# Sequence changes in a minibinder against a Micrococcales deacetylase

The target was N-acetyl-1-D-myo-inositol-2-amino-2-deoxy-alpha-D-glucopyranoside deacetylase from Micrococcales.

Target sequence: MTGGLLAVHAHPDDESLATGALLATWAAAGRPVTVVTCTRGERGEVIGARLAHLEGDGPALAEHRDHELGRALAALGVRDRGYLDTVPGGTERRFEDSGMEWLGTGRAGLPDEVPEGAFVAVGLEEAAERLARVIRSRRPDVVVTYEPDGGYGHPDHVRTHEVTQWAVDFAASRSDETSPAHAVPVVLWSVQGRLALRRGLRALGDDAVVAALGSLHADLELPDPAGELPSVAVPDDEIDVEVDVLPVRDRLLDALRAHATQVQAIRAVDGDRGLVACYALSNRVLAPVLPTEAYRRGPGGSGTDVVWPAGVRPVT

Starting binder sequence: SLEAIKARYPERAGVANYIMYSVKQSLLPFESQRLRLEYEMERSKGQPEAVAFLREMLAEVRRWFESR

Folding the sequences together gives this model.
Amino acid sequence: MTGGLLAVHAHPDDESLATGALLATWAAAGRPVTVVTCTRGERGEVIGARLAHLEGDGPALAEHRDHELGRALAALGVRDRGYLDTVPGGTERRFEDSGMEWLGTGRAGLPDEVPEGAFVAVGLEEAAERLARVIRSRRPDVVVTYEPDGGYGHPDHVRTHEVTQWAVDFAASRSDETSPAHAVPVVLWSVQGRLALRRGLRALGDDAVVAALGSLHADLELPDPAGELPSVAVPDDEIDVEVDVLPVRDRLLDALRAHATQVQAIRAVDGDRGLVACYALSNRVLAPVLPTEAYRRGPGGSGTDVVWPAGVRPVT
Amino acid sequence: SLEAIKARYPERAGVANYIMYSVKQSLLPFESQRLRLEYEMERSKGQPEAVAFLREMLAEVRRWFESR
């Protein structure tokens, strides 16, 4: 089965936040879509008093976020999903959320102590071989994940990027007992155009956003649109593929609403040049949904031509 | 050389290309790249071929930094 999309993400919610319009657009075209999630988000913060008891209870939060993920993917039109640790070909164990404390060693440095169950402690070859089995069985035209710095530097995002890049190569060079080798035509990295992002950040204070949020706008923090940008922000001329958000915005916002422990203050915004919706994460900082999702091509793709669905546009 | 490594480890040739691509696109110093590769060698120590491959890649990364 060709023409499929495989997205690989670290935590439940990333698939919607980073690639939701791509996923919905591909699914709306009637093509296969698979989402692999590397952890269950056991160390996530929890929005709202009603569910606050889940924060710090890894097993309970993982179970709740599994239900949220299922509903979010259903809203995007994605039925084929699974966790990386359920794929055969390695040690029988769960890959757990590594947590933010690991960041103390930086991307290039590593902590003296890595939690035993943490995803970042799973060997790259083992994790990549599991993902390669998914790639060989699903035979996607496109594999998408984060850019090399993980978008925002979370160690699980960086690890997911590394695992995915190794897996694409292993899938291209190896068969297994059920599937022949598969050379993925295109690898995509989720990014944001630097100028597009600054425009979206500035737009969070516009009258259209204030009207969409009403009294909530005053309760949320506005980011500094001139401030330092995360690694996900790249020069706009480095963008290789764009996805129109508006045609699938309602699906995307429903998916974000399904991640109720993780995303709040979700509103569609009409008539604004810089954004098509807004939301906030647990930190209560307002964030834009930009008019397009943006992607760079990563290494490892065979370069075979792909037929892009309507709404997905290569940028020459 | 990178080509010699790829010939010796044909099932890892694409990973060899990726590692060098990643190193060349990064602003990180050699020390940081060494620590990352050594971490992976530790994670792979039940797989002697993987460790041997990563050790050769570390040597290749070192050679690249020395030739800049």

All structures and binding outcomes described here were computed, and none was measured.

## R43P

The starting binder served as the first template. Its Arg43, in helix 3, rested against target Ala121 and was changed to proline. With R43P, the binder was predicted to bind far less readily. Pro43 lay against target Gly123, and binder Glu11 gained a salt bridge to target Arg174. These contacts probably could not offset losing a long side chain and placing proline in a helix.

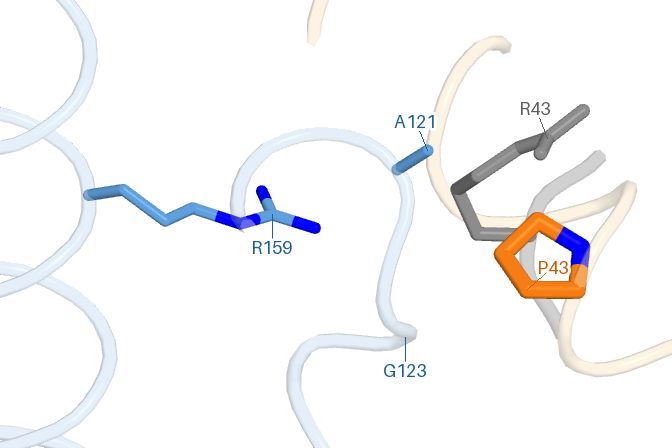
R43P, with the old side chain in gray, the new one in orange, and target Ala121, Gly123 and Arg159 in blue. In every panel, a dashed line is a polar contact in that particular model; a bond that most other predictions lack is treated as absent in the text.

## L54I

Binder Leu54, in helix 4, grazed target Trp166 and was changed to isoleucine. Predicted binding deteriorated for this mutant. Ile54 kept no stable target contact, although binder Leu27 now met target Pro148 and Trp189, and binder Leu28 also met Pro148. Isoleucine branches closer to the backbone than leucine and may have fitted this helical site less well.

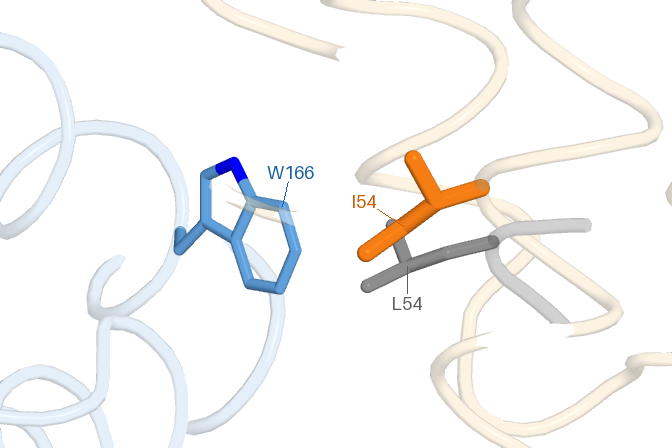
L54I beside target Trp166.

## Y21S

Binder Tyr21, in helix 2, lay against target Trp189 and Pro299. The sequence containing Y21S was predicted to bind far more loosely. It could not be placed reliably on the target, possibly because serine is too small to cover those two nonpolar rings.

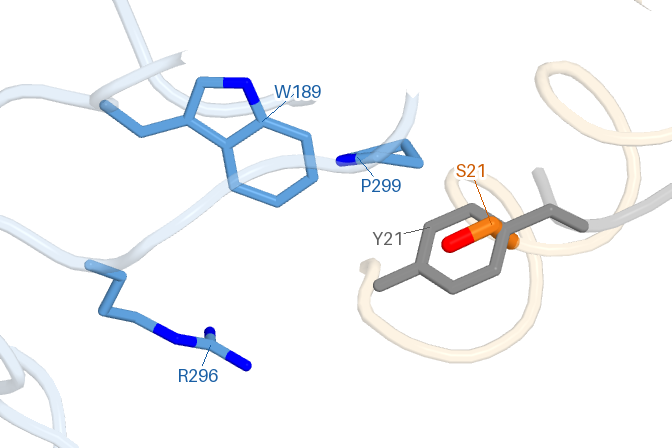
Y21S with target Trp189, Arg296 and Pro299.

## Y21H and Y39R

This mutant altered binder Tyr21, the partner of target Trp189 and Pro299, and binder Tyr39 in helix 3, which hydrogen-bonded to the backbone of target Val120. Versus the template, it was modelled as binding far worse. No dependable arrangement of the complex emerged. Histidine offers less nonpolar surface, and arginine may have been repelled by nearby target Arg159, but the effects could not be separated.

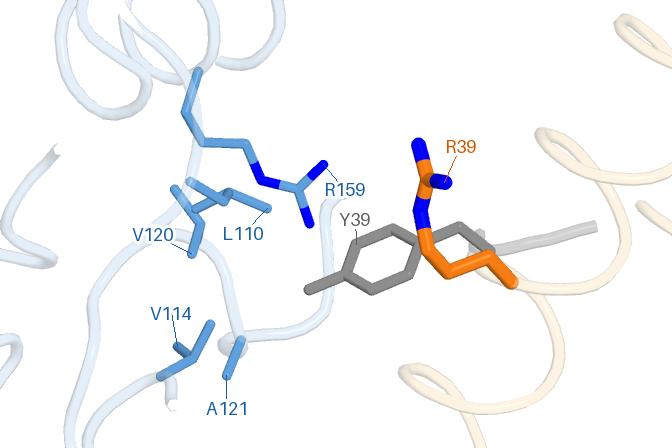
Y39R with target Leu110, Val114, Val120, Ala121 and Arg159.

## L28V and Y39V

Valine replaced both binder Leu28, a loop residue that brushed target Arg107, and binder Tyr39, which bonded to the target's Val120 backbone. Together the changes severely undermined the predicted interaction. Neither valine held a target contact. Binder Arg43 took over the bond to Val120 but came close to the like charge of target Arg159. That repulsion and the missing tyrosine may both have contributed.

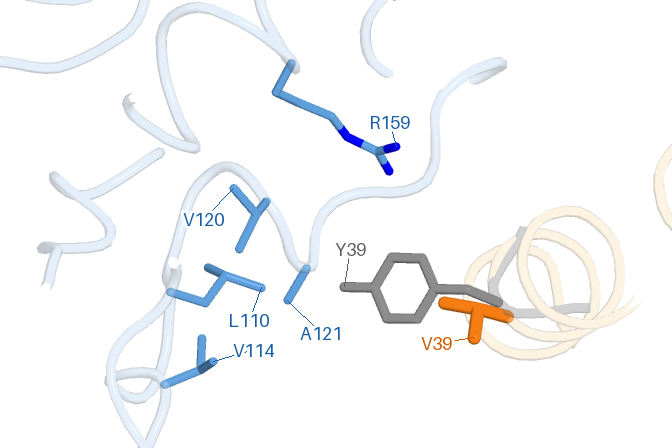
Y39V with target Leu110, Val114, Val120, Ala121 and Arg159.

## R36M

Binder Arg36, in helix 3, touched target Ala108 and formed a salt bridge with target Glu162. The R36M mutant's computed affinity sank far below the template's. Its position on the target was uncertain. Methionine retains much of arginine's length without the charge, so the charged group probably mattered.

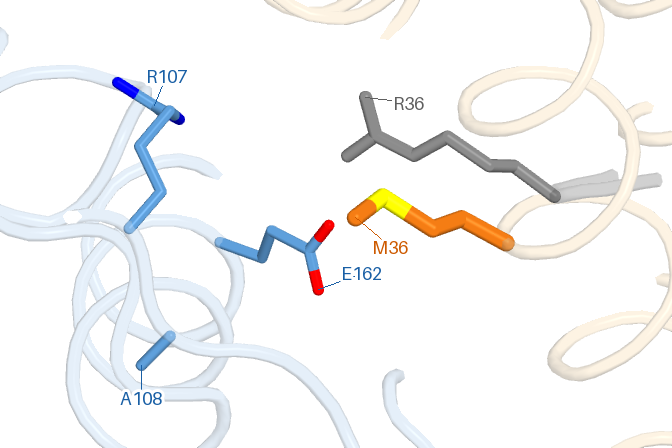
R36M with target Arg107, Ala108 and Glu162.

## E11D

Binder Glu11, in a loop, made only glancing contact with target Phe170, Ser173 and Arg174. Carrying E11D, the binder was predicted to bind far more readily. Asp11 formed a backbone hydrogen bond to target Ser173 and settled against target Arg174 in a salt bridge. Being one methylene shorter, aspartate probably held its charge in a better position with less flexibility. This mutant became the template.

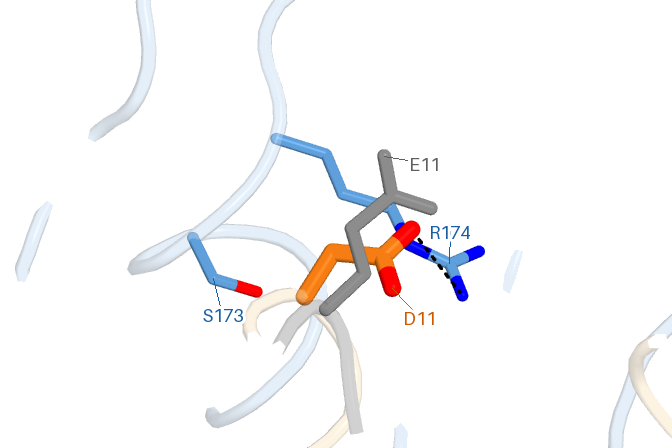
E11D with target Ser173 and Arg174.

## R12Y

Binder Arg12, in the same loop, formed a salt bridge with target Glu125 while lying near the positive charge of target Arg174. For the R12Y mutant, predicted binding deteriorated sharply. Tyr12 hydrogen-bonded to target Glu125 and leaned on it and on target Phe170, but binder Asp11 lost its hold on target Ser173 and Arg174. Removing the like charge apparently did not repay the lost ion pairs, and the ring may have displaced the loop.

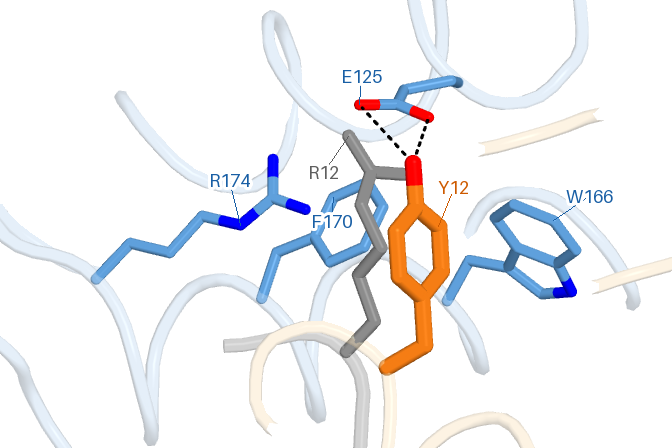
R12Y with target Glu125, Trp166, Phe170 and Arg174.

## R12Y and S44N

Both altered binder residues faced target Glu125: Arg12 paired with its charge, and Ser44, in helix 3, skimmed it. The sequence containing R12Y and S44N was expected to bind much more loosely than the template. Tyr12 again engaged target Glu125 and Phe170, and Asn44 bonded to the Glu125 backbone. However, binder Asp11 lost its salt bridge, and binder Arg43 lost a contact with target Gly123. Neutral hydrogen bonds seemed a poor substitute for the charge pairs.

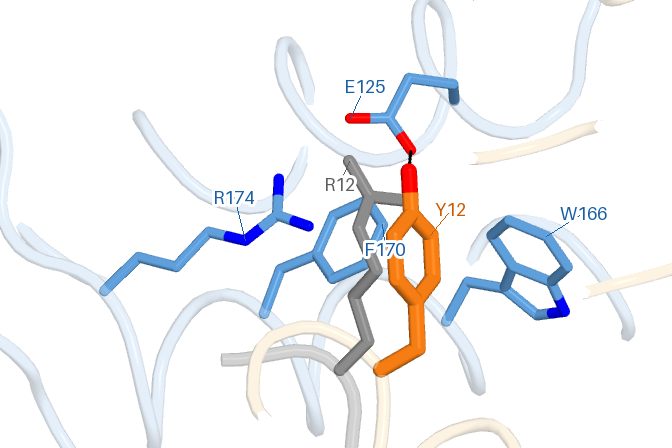
R12Y in the double mutant, with target Glu125, Trp166, Phe170 and Arg174.

## D11E and E56D

Binder Asp11, which held target Ser173 and Arg174, reverted to glutamate, while binder Glu56, in helix 4 and without a stable target contact, became aspartate. Against the template, this mutant was predicted to bind far worse. Glu11 kept the backbone bond and the packing but not the salt bridge to target Arg174, and Asp56 found no lasting partner. This fitted a preference for the shorter acid at position 11, although an effect of E56D could not be excluded.

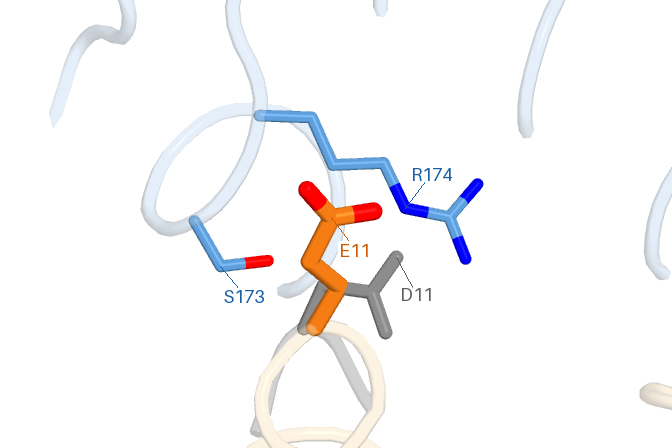
D11E with target Ser173 and Arg174.

## I19A and Y21F

In binder helix 2, Ile19 lightly touched target Trp166, and Tyr21 covered target Trp189 and Pro299. With I19A and Y21F, the modelled interaction was greatly undermined. No reliable placement was obtained. Loss of the isoleucine's bulk, the tyrosine's hydroxyl or both could have been responsible.

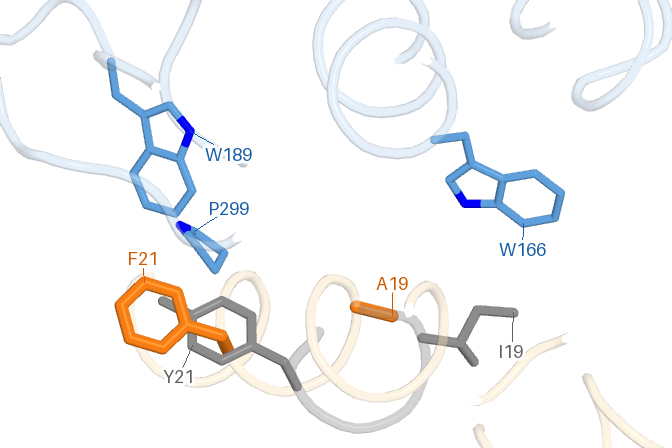
Y21F and I19A with target Trp166, Trp189 and Pro299.

## R43N

In this template, binder Arg43 lay along target Ala121 and Gly123. The R43N mutant's predicted affinity fell far below the template's. Asn43 still met target Ala121 and bonded to the target's Val120 backbone, but no longer reached Gly123, and binder Tyr21 lost contact with target Trp189. As with proline, the shorter side chain may have covered too little of this patch.

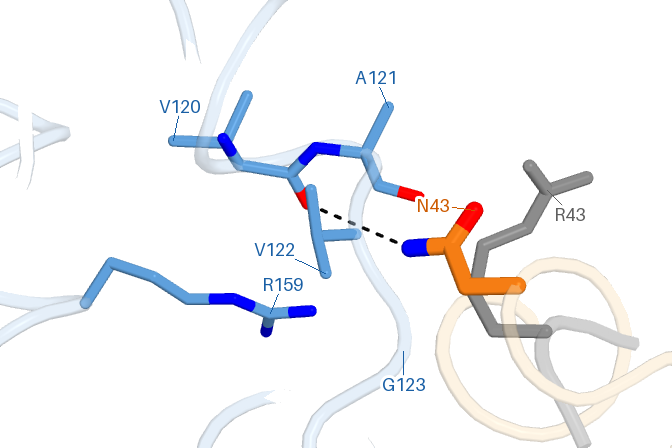
R43N with target Val120, Ala121, Val122, Gly123 and Arg159.

## Q47E

Binder Gln47, in a loop, made marginal contact with target Glu125. Bearing Q47E, the binder was expected to bind less readily. Glu47 had no persistent target contact, plausibly because the two carboxylates repelled each other.

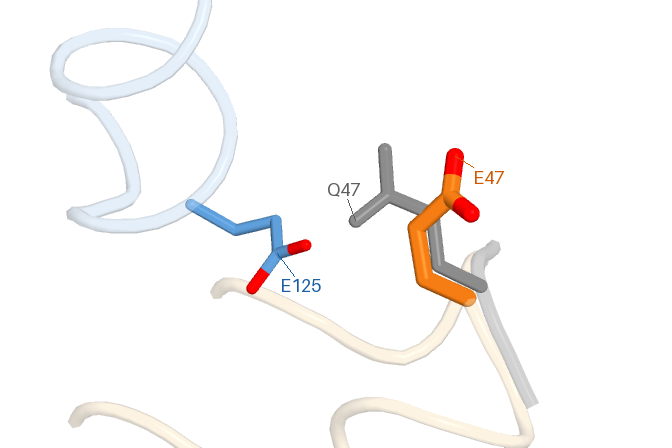
Q47E with target Glu125.

## R12Y and Y39A

Binder Arg12 paired with target Glu125, while binder Tyr39 rested on target Pro111 and Val114 and bonded to the Val120 backbone. For the mutant with R12Y and Y39A, computed binding deteriorated. Tyr12 engaged target Glu125 and Phe170, and Ala39 made no stable contact. Binder Asp11 lost its salt bridge, and binder Arg43 approached target Arg159, as it had with valine at position 39. The lost ion pairs probably contributed, but the contacts did not explain why the decline was smaller than for R12Y alone.

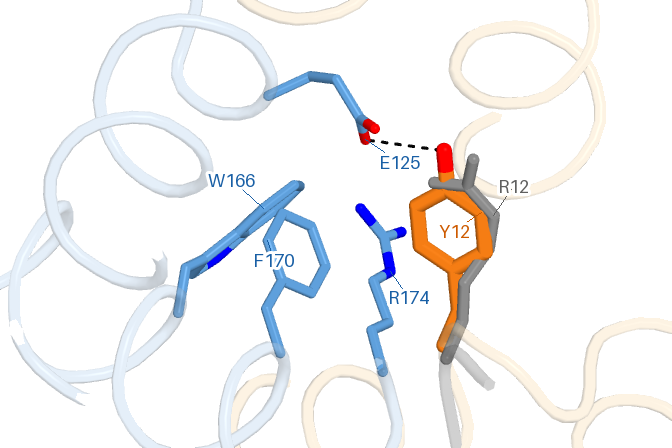
R12Y in this mutant, with target Glu125, Trp166, Phe170 and Arg174.

## S44N

Binder Ser44, which only skimmed target Glu125, was changed to asparagine on its own. This sequence was predicted to bind far more loosely. Asn44 made faint contacts along target Gly123 to Glu126, and binder Arg43 lost its contact with Gly123. The same loss had occurred in the earlier mutant containing S44N, suggesting that the larger side chain crowded this site.

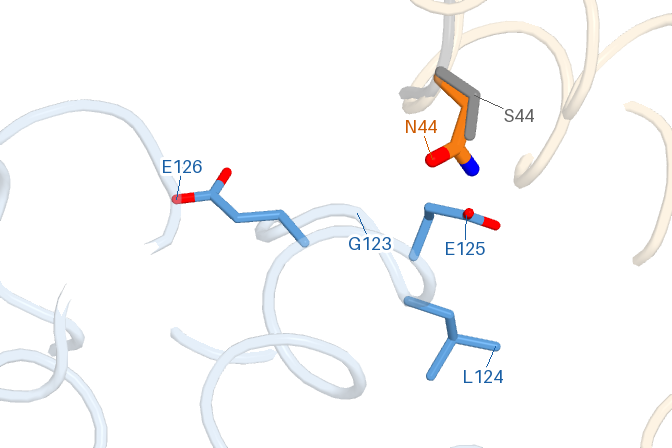
S44N with target Gly123, Leu124, Glu125 and Glu126.

## S32E and Q47N

Binder Ser32, in helix 3, had no stable target contact, and binder Gln47 grazed target Glu125. With S32E and Q47N, predicted affinity rose above the template's, and both changes were kept. Glu32 reached target Ala108, while Asn47 remained in light contact with Glu125. The added packing was a plausible cause, but neither change was tested alone.

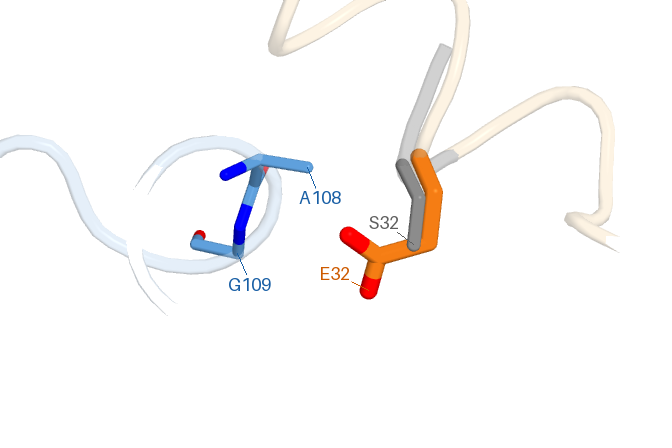
S32E with target Ala108 and Gly109.

## The design carrying E11D, S32E and Q47N

The last mutant was the best overall. It was predicted to bind far better than the starting binder, and its interface was modelled with confidence.

Final binder sequence: SLEAIKARYPDRAGVANYIMYSVKQSLLPFEEQRLRLEYEMERSKGNPEAVAFLREMLAEVRRWFESR

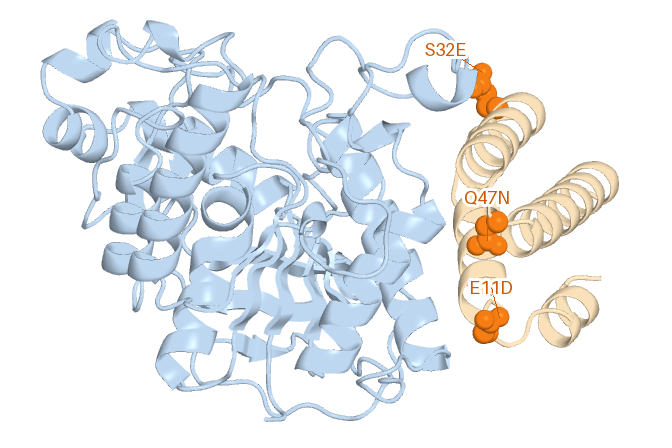
The final complex, with the target in pale blue, the binder in pale orange, and the side chains changed by E11D, S32E and Q47N as orange spheres.

## What the predictions favored

In the binder's loop, the predictions favored complementary charges: a short acid, Asp11, for target Arg174, and Arg12 for target Glu125.

Helix 2 supplied nonpolar and aromatic side chains. Binder Val15, Tyr18 and Ile19 gathered around target Trp166, joined by Leu54 from helix 4. Binder Tyr18 also hydrogen-bonded to target His161, and binder Tyr21 covered target Trp189 and Pro299.

Helix 3 used long side chains. Binder Glu32 and Arg36 met target Ala108, although the salt bridge from Arg36 to target Glu162 was absent from the final model. Binder Tyr39 bonded to the target's Val120 backbone, binder Glu40 paired with target Arg159, and binder Arg43 spanned target Ala121 and Gly123. Binder positions 15, 18 and 40 were never varied, so their roles rested on modelled contacts alone.

The single changes argued against serine at binder position 21, uncharged replacements at 12 and 36, shorter residues at 43, added bulk at 44, an acid at 47 and isoleucine at 54. Replacing Ile19 or Tyr39 was disfavored only in combination with other changes. Overall, the predictions favored new contacts that left the loop's salt bridges and the existing packing largely in place.